# Mutating a nanobody against 7,8-dihydroneopterin aldolase

The target is 7,8-dihydroneopterin aldolase from an unclassified Elusimicrobiota bacterium.

Target sequence: MKDRIDIAGISCSCHLGVPDEERKDLQTVLIDVEVETDLKDAGLSDDLETSVDYHGLSEVLRGLAEHGERKLLEKLAEDLAAQTLKFDKRISCVRIAAHKAPRVMPKIKFVTVRIERHR

Starting nanobody, numbered sequentially along the chain: QVQLQESGGGLVQAGGSLRLSCAASGTISRILWMGWYRQAPGKEREFVATIFYNGLIIYADSVKGRFTISRDNAKNTVYLQMNSLKPEDTAVYYCAVRYLGDDRTDYWGQGTQVTVSS

The predicted pose of the binder on its target:
């Protein structure tokens, strides 16, 4: 298993959905982010500059999710993955899970899109 | 206290250009993002553009390709270059800022009027 940082449960209020009326209203999407990055130097040195700023990352990703609108949950996940890779060059791999309660499928509590992208 | 000073609004003919600016003072922490929203009479406030401290830029679909957001980090100032203006761009334009680590909501300016005549 490679070194990683997991950020779970980023709560985002998003304009999301294929129908126009669905997309006008805000919906809560929960985002989990897993980044692969070498943690050895940070762990040995206790030096903040050798680690990924995961507080800053989580705030940027929430801002990205909350600005603008999107039709597909897959598009949101793709945007989040791309921005995570751009955020810090030391990130070699990102995994995104985006969880949404579907409005038109009352017998389903959540739909989750999971993607993985590499540098 | 956080204060936002907007400028650059005015009256312009359709097809014309304006440049808005907004300076933030009274810093709480590092800025996460600065941006622009607008509100036309009888409508809800809508997102226009934001720029994040790490260089991420987001535009509303209705202004993409016509408006350009930029910043001067030394002055904590954001700019909105508005080209190819249309009458539907007529609104009060508000500057907004959010600070890193601030658990409060966004801080807002007083607004500047942009009027586009046909």
């Amino acid at each position: 298993m490679k070194d990683r940082i997991d950020i779970a449960g980023i709560s985002c209020s998003c304009h999301l959905g294929v129908p126009d009326e669905e997309r006008k209203d805000l919906q809560t999407v929960l985002i989990d982010v897993e980044v692969e990055t070498d943690l050895k130097d940070a762990g040995l040195s206790d030096d903040l500059e050798t680690s990924v700023d995961y507080h800053g990352l989580s705030e940027v990703l929430r801002g990205l999710a909350e600005h603008g609108e999107r039709k597909l949950l897959e598009k949101l996940a793709e945007d989040l993955a791309a921005q995570t890779l751009k955020f810090d060059k030391r990130i070699s791999c990102v995994r995104i899970a985006a969880h949404k309660a579907p409005r038109v499928m009352p017998k389903i509590k959540f739909v989750t899109v999971r993607i993985e992208r590499h540098r | 206290q956080v204060q936002l000073q907007e400028s650059g609004g005015g009256l312009v003919q359709a097809g014309g250009s304006l440049r808005l600016s907004c300076a933030a003072s009274g810093t709480i922490s590092r800025i996460l993002w600065m941006g622009w929203y607008r509100q036309a009479p009888g409508k809800e406030r809508e997102f226009v553009a934001t720029i994040f401290y790490n260089g991420l830029i987001i535009y509303a679909d209705s202004v993409k390709g016509r408006f350009t957001i930029s910043r001067d980090n030394a002055k904590n100032t954001v700019y909105l270059q508005m080209n190819s203006l249309k009458p539907e761009d007529t609104a009060v334009y508000y500057c907004a800022v959010r600070y890193l680590g601030d658990d409060r909501t966004d801080y807002w300016g007083q607004g500047t009027q942009v009027t586009v005549s046909s």

All structures and binding effects described here are computed rather than measured.

## Y53Q/G101P

What happens with glutamine at position 53 in the nanobody's CDR2 loop and proline at 101 in CDR3?

Result: Predicted affinity decreases sharply, so the starting design remains the template, the best design so far. In it, Y53 rests on target V60 and the G101 backbone hydrogen-bonds to target E59. The variant has no reliable pose. Glutamine removes a ring and proline lacks a backbone NH, so either could be responsible.

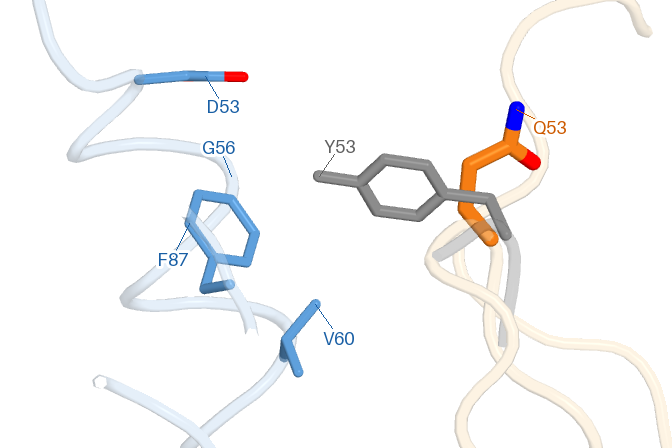
Y53Q overlaid on the template's pose near target G56 and V60, with the old side chain gray, the new one orange and target residues blue. Only one of the repeated predictions is pictured each time, with dashes for its possible hydrogen bonds; the text follows the consensus of the predictions, so the two can differ.

## N54T

How does threonine compare with asparagine at CDR2 position 54?

Result: N54T is a better predicted binder and becomes the template. N54 lies against target V60, whereas T54 meets F87 on another target helix. Threonine's methyl group plausibly suits that aromatic surface better than a polar amide does.

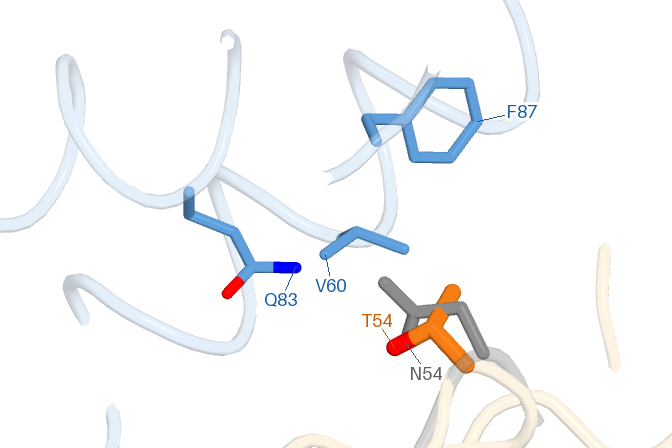
N54T with target V60, Q83 and F87.

## L100F

What does phenylalanine do in place of leucine at CDR3 position 100?

Result: Predicted affinity decreases greatly. Both side chains touch target E59, but the variant loses G101's hydrogen bond to E59 and L32's contact with target V60. A new hydrogen bond from T50 to target H67 does not compensate. The rigid ring may displace its neighbors.

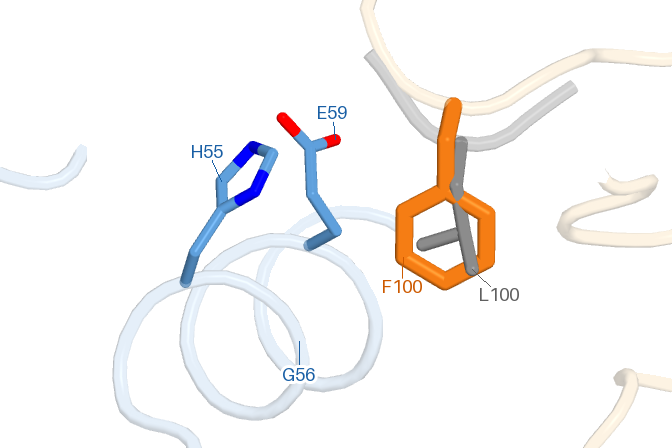
L100F with target H55, G56 and E59.

## L32N

Can asparagine stand in for L32 in CDR1?

Result: This is a much poorer predicted binder. L32 covers target E59 and V60, while the mutant cannot be placed with confidence. A small amide is probably a weak substitute for leucine against valine and the carbon stem of glutamate.

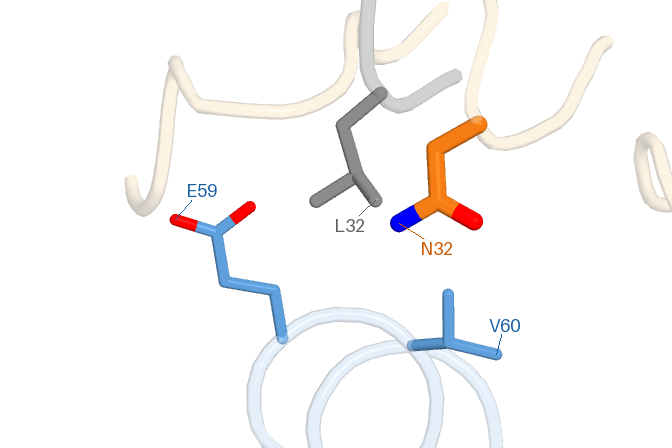
L32N with target E59 and V60.

## F52L

What if CDR2's F52 becomes leucine?

Result: A large decrease in predicted affinity follows. F52 lies over target G63, and no dependable pose emerges with leucine. Glycine leaves the helix surface exposed, which a flat ring may cover better than a branched chain.

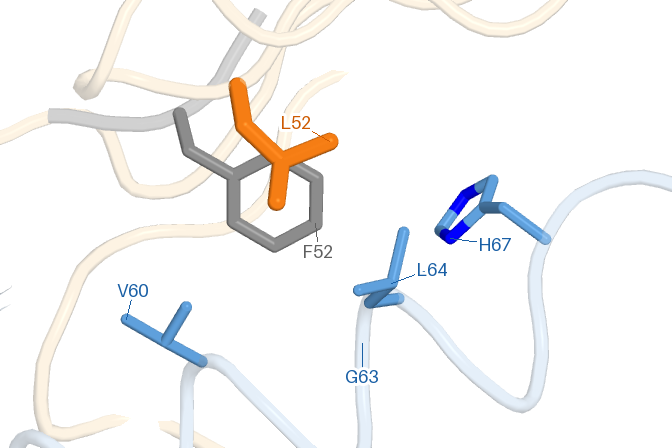
F52L with target V60, G63, L64 and H67.

## Y53V

How does valine fare at CDR2 position 53?

Result: Y53V is a far poorer predicted binder. Tyrosine reaches target V60, but the valine variant's placement is uncertain. Since the glutamine variant also lacks the ring, tyrosine's size and shape may matter more than hydrophobicity alone.

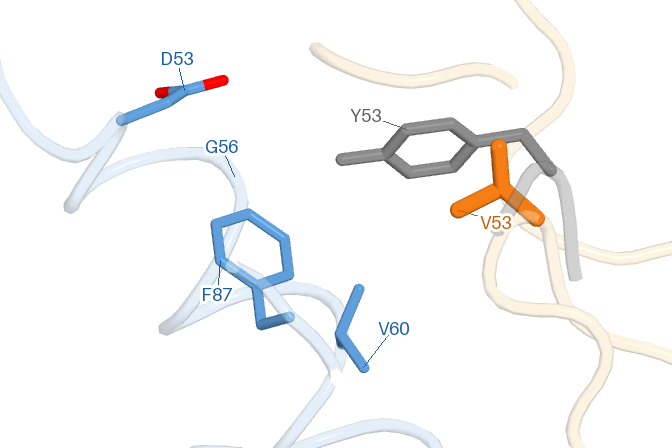
Y53V with target D53, G56, V60 and F87.

## L32Y

What does tyrosine bring to CDR1 position 32?

Result: Predicted affinity decreases steeply. Leucine's fit against target E59 and V60 gives way to an unreliable pose. Tyrosine may be too bulky here, just as asparagine may be too polar.

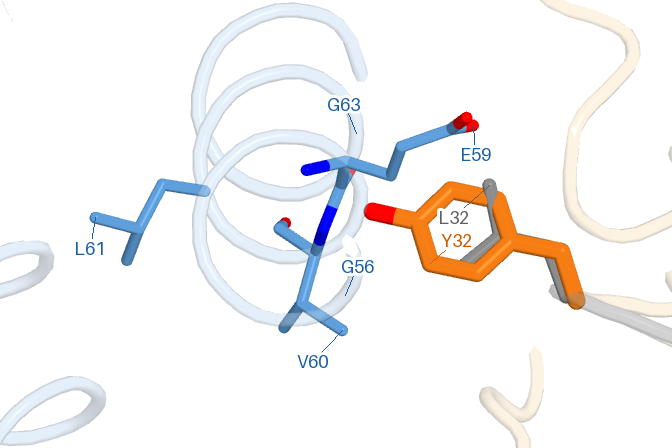
L32Y overlaid on the template's pose near target E59, V60 and G63.

## L32N/L100F

How do the CDR1 asparagine and CDR3 phenylalanine behave together?

Result: The pair makes a much poorer predicted binder, as each mutation does alone. N32 hydrogen-bonds to the backbone of target E59 and touches V60, while F100 spreads across target G56, E59 and V60. T50 and F52 gain contacts too, but Y53 leaves target V60 and I58 leaves target H67. Those CDR2 losses may outweigh the gains.

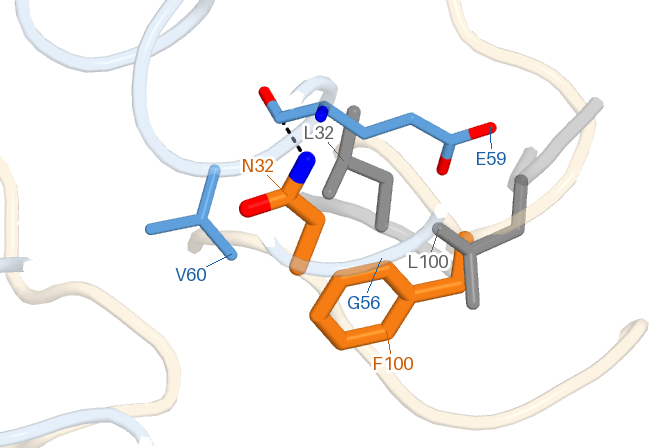
L32N/L100F with target G56, E59 and V60.

## T54N/R104Y

What follows from restoring asparagine in CDR2 while changing CDR3's R104 to tyrosine?

Result: Predicted affinity decreases substantially. Position 54 shifts from target F87 back to V60, and L32 loses V60. Tyrosine removes the like-charge pairing of R104 with target R62 but finds no lasting contact. Undoing N54T probably contributes, though the two effects cannot be separated.

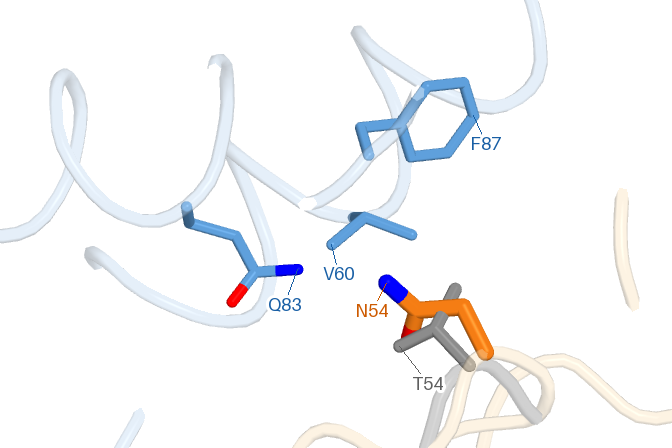
T54N with target V60, Q83 and F87.

## F52Q/R98N

What about amide side chains at position 52 in CDR2 and 98 in CDR3?

Result: The variant is a far poorer predicted binder. In the template, F52 covers target G63 and R98 only grazes target E66. With both replaced, the pose is uncertain. Losing the ring could be enough, given F52L, but R98N's share is unknown.

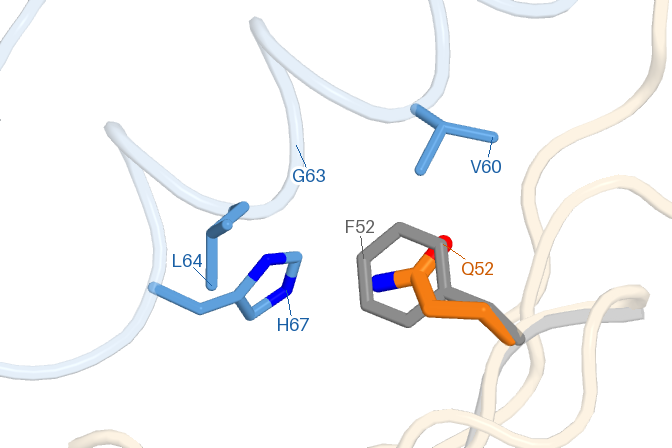
F52Q overlaid on the template's pose near target V60, G63, L64 and H67.

## L32V

How does the shorter valine perform at CDR1 position 32?

Result: Predicted affinity decreases, though less severely than with asparagine or tyrosine. V32 keeps target E59 but misses V60, and G101's hydrogen bond disappears. Gains elsewhere, including a salt bridge from R30 to target D53, fall short. Valine seems to offer suitable chemistry without leucine's reach.

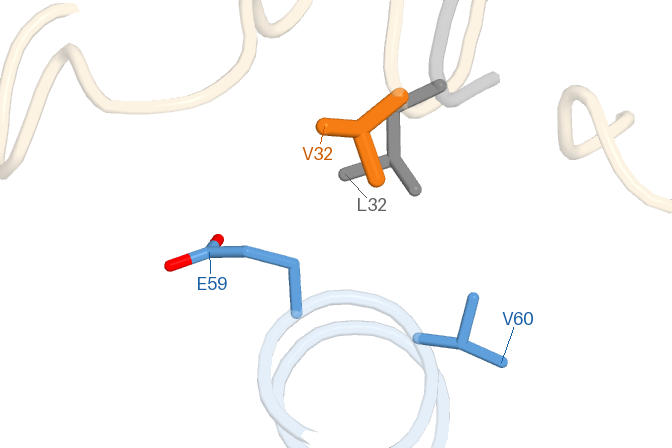
L32V with target E59 and V60.

## T54N/D102P

What happens when T54N in CDR2 is paired with proline at CDR3 position 102?

Result: Predicted affinity shows a large decrease. Where T54 sits against target F87, N54 merely brushes V60, Q83 and F87. Neither D102 nor P102 holds a target contact, yet L32 loses V60 and G101 loses its bond to target E59. Proline may reshape the loop, but the reversion clouds its role.

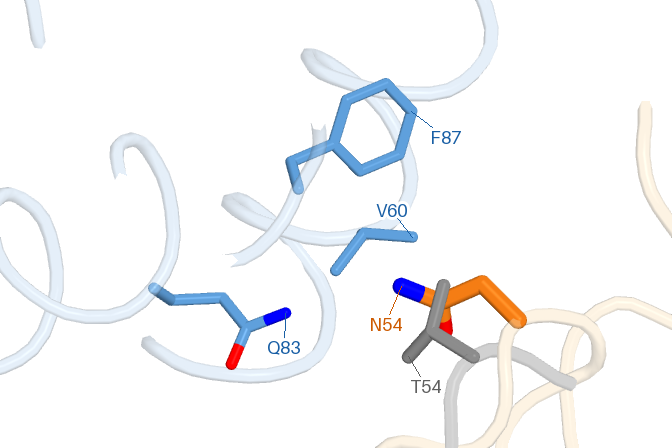
T54N with target V60, Q83 and F87.

## I58F

What is the effect of phenylalanine at CDR2 position 58?

Result: I58F is a much poorer predicted binder. Isoleucine nestles against target L64 and H67, while the mutant yields no trustworthy pose. Both side chains are hydrophobic, so shape may be the issue, but the contacts do not settle it.

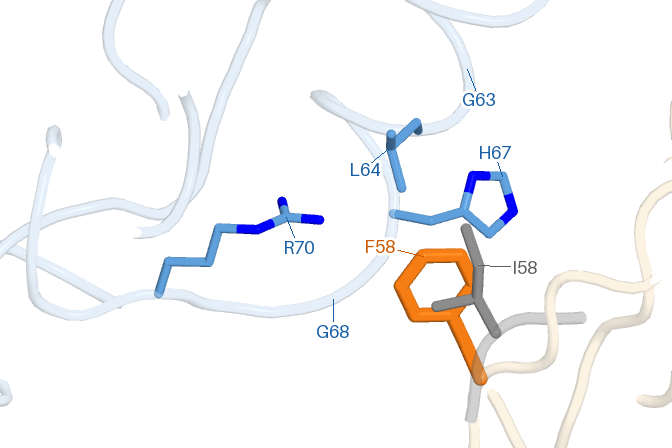
I58F with target L64, H67 and R70.

## I58E

And what about glutamate at the same position?

Result: Predicted affinity again decreases sharply. The mutant has no convincing pose to replace isoleucine's contacts with target L64 and H67. Burying a negative charge against leucine would probably be costly.

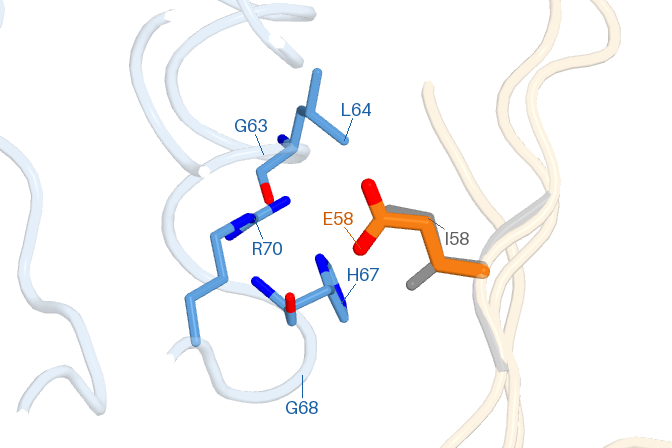
I58E overlaid on the template's pose near target L64, H67 and R70.

## I58W/L100R

How do tryptophan at CDR2 position 58 and arginine at CDR3 position 100 work together?

Result: Predicted affinity increases, and this variant becomes the template, keeping T54. W58 retains target L64 and trades H67 for D79. Where leucine simply touched target E59, R100 forms salt bridges with both E59 and target D53. F52 picks up H67, while L56 lets go of L64.

Arginine complements the acidic patch as leucine and phenylalanine cannot, and tryptophan may reach farther than the other residues tried at 58. Neither mutation is tested alone, so the credit belongs to the pair.

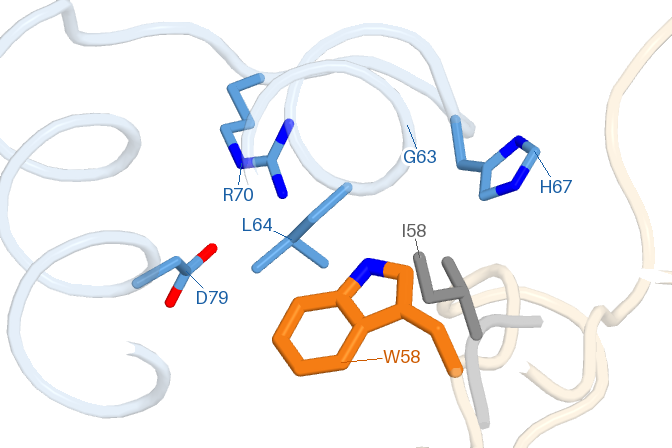
I58W with target L64, H67 and D79.

## T50I/T54P

What if CDR2's threonines at 50 and 54 become isoleucine and proline?

Result: This is a far poorer predicted binder than the new template. I50 and P54 keep their predecessors' contacts with target H67 and F87, respectively, and L56 gains target K86. However, F52 loses H67, Y53 loses target V60, and R104 loses its hydrogen bond to the backbone of target S11. Either mutation might shift CDR2.

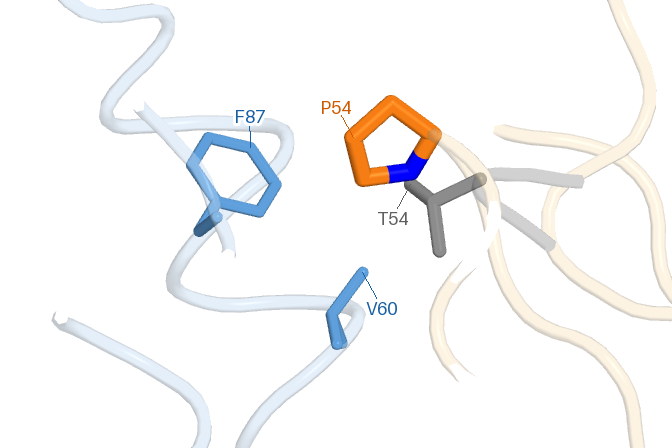
T54P with target V60 and F87.

## The final design

The best design carries N54T/I58W/L100R. It is a far better predicted binder than the starting nanobody, and its interface is modelled with confidence.

Final sequence: QVQLQESGGGLVQAGGSLRLSCAASGTISRILWMGWYRQAPGKEREFVATIFYTGLIWYADSVKGRFTISRDNAKNTVYLQMNSLKPEDTAVYYCAVRYRGDDRTDYWGQGTQVTVSS

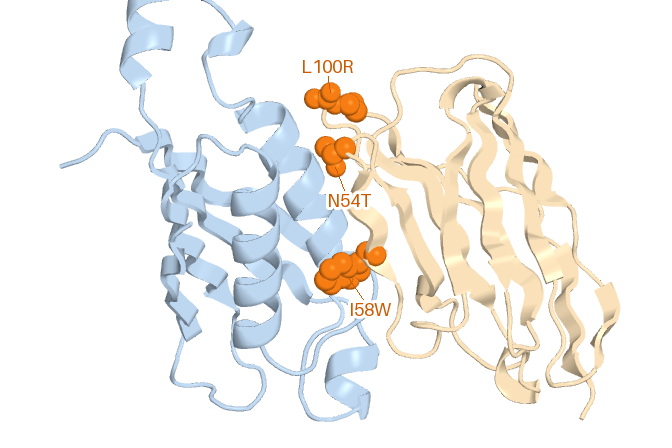
The final complex, with the target pale blue, the nanobody pale orange and side chains that differ from the start as orange spheres.

## What this target wants

The predictions favor hydrophobic coverage of the target helix bearing V60, G63 and L64. Leucine suits binder position 32, and aromatic rings suit 52 and 53. Just beyond the helix, target H67 is surrounded by binder W33, F47, T50 and F52, and hydrogen-bonds to framework Y37. On the other helix, threonine at 54 meets target F87 and L56 meets Q83.

Tryptophan at 58, spanning target L64 and D79, is favored together with arginine at 100, which pairs with target D53 and E59. G101 adds a backbone hydrogen bond to E59. Binder R98 and R104 form salt bridges with target E66 despite the nearby positive R62, and R104 also hydrogen-bonds to target S11 and S13.

The predictions disfavor smaller, bulkier or polar replacements for L32, removing the rings at 52 or 53, phenylalanine at 58 or 100, and glutamate at 58. Every variant adding proline to CDR2 or CDR3 also fares poorly, though each carries another mutation.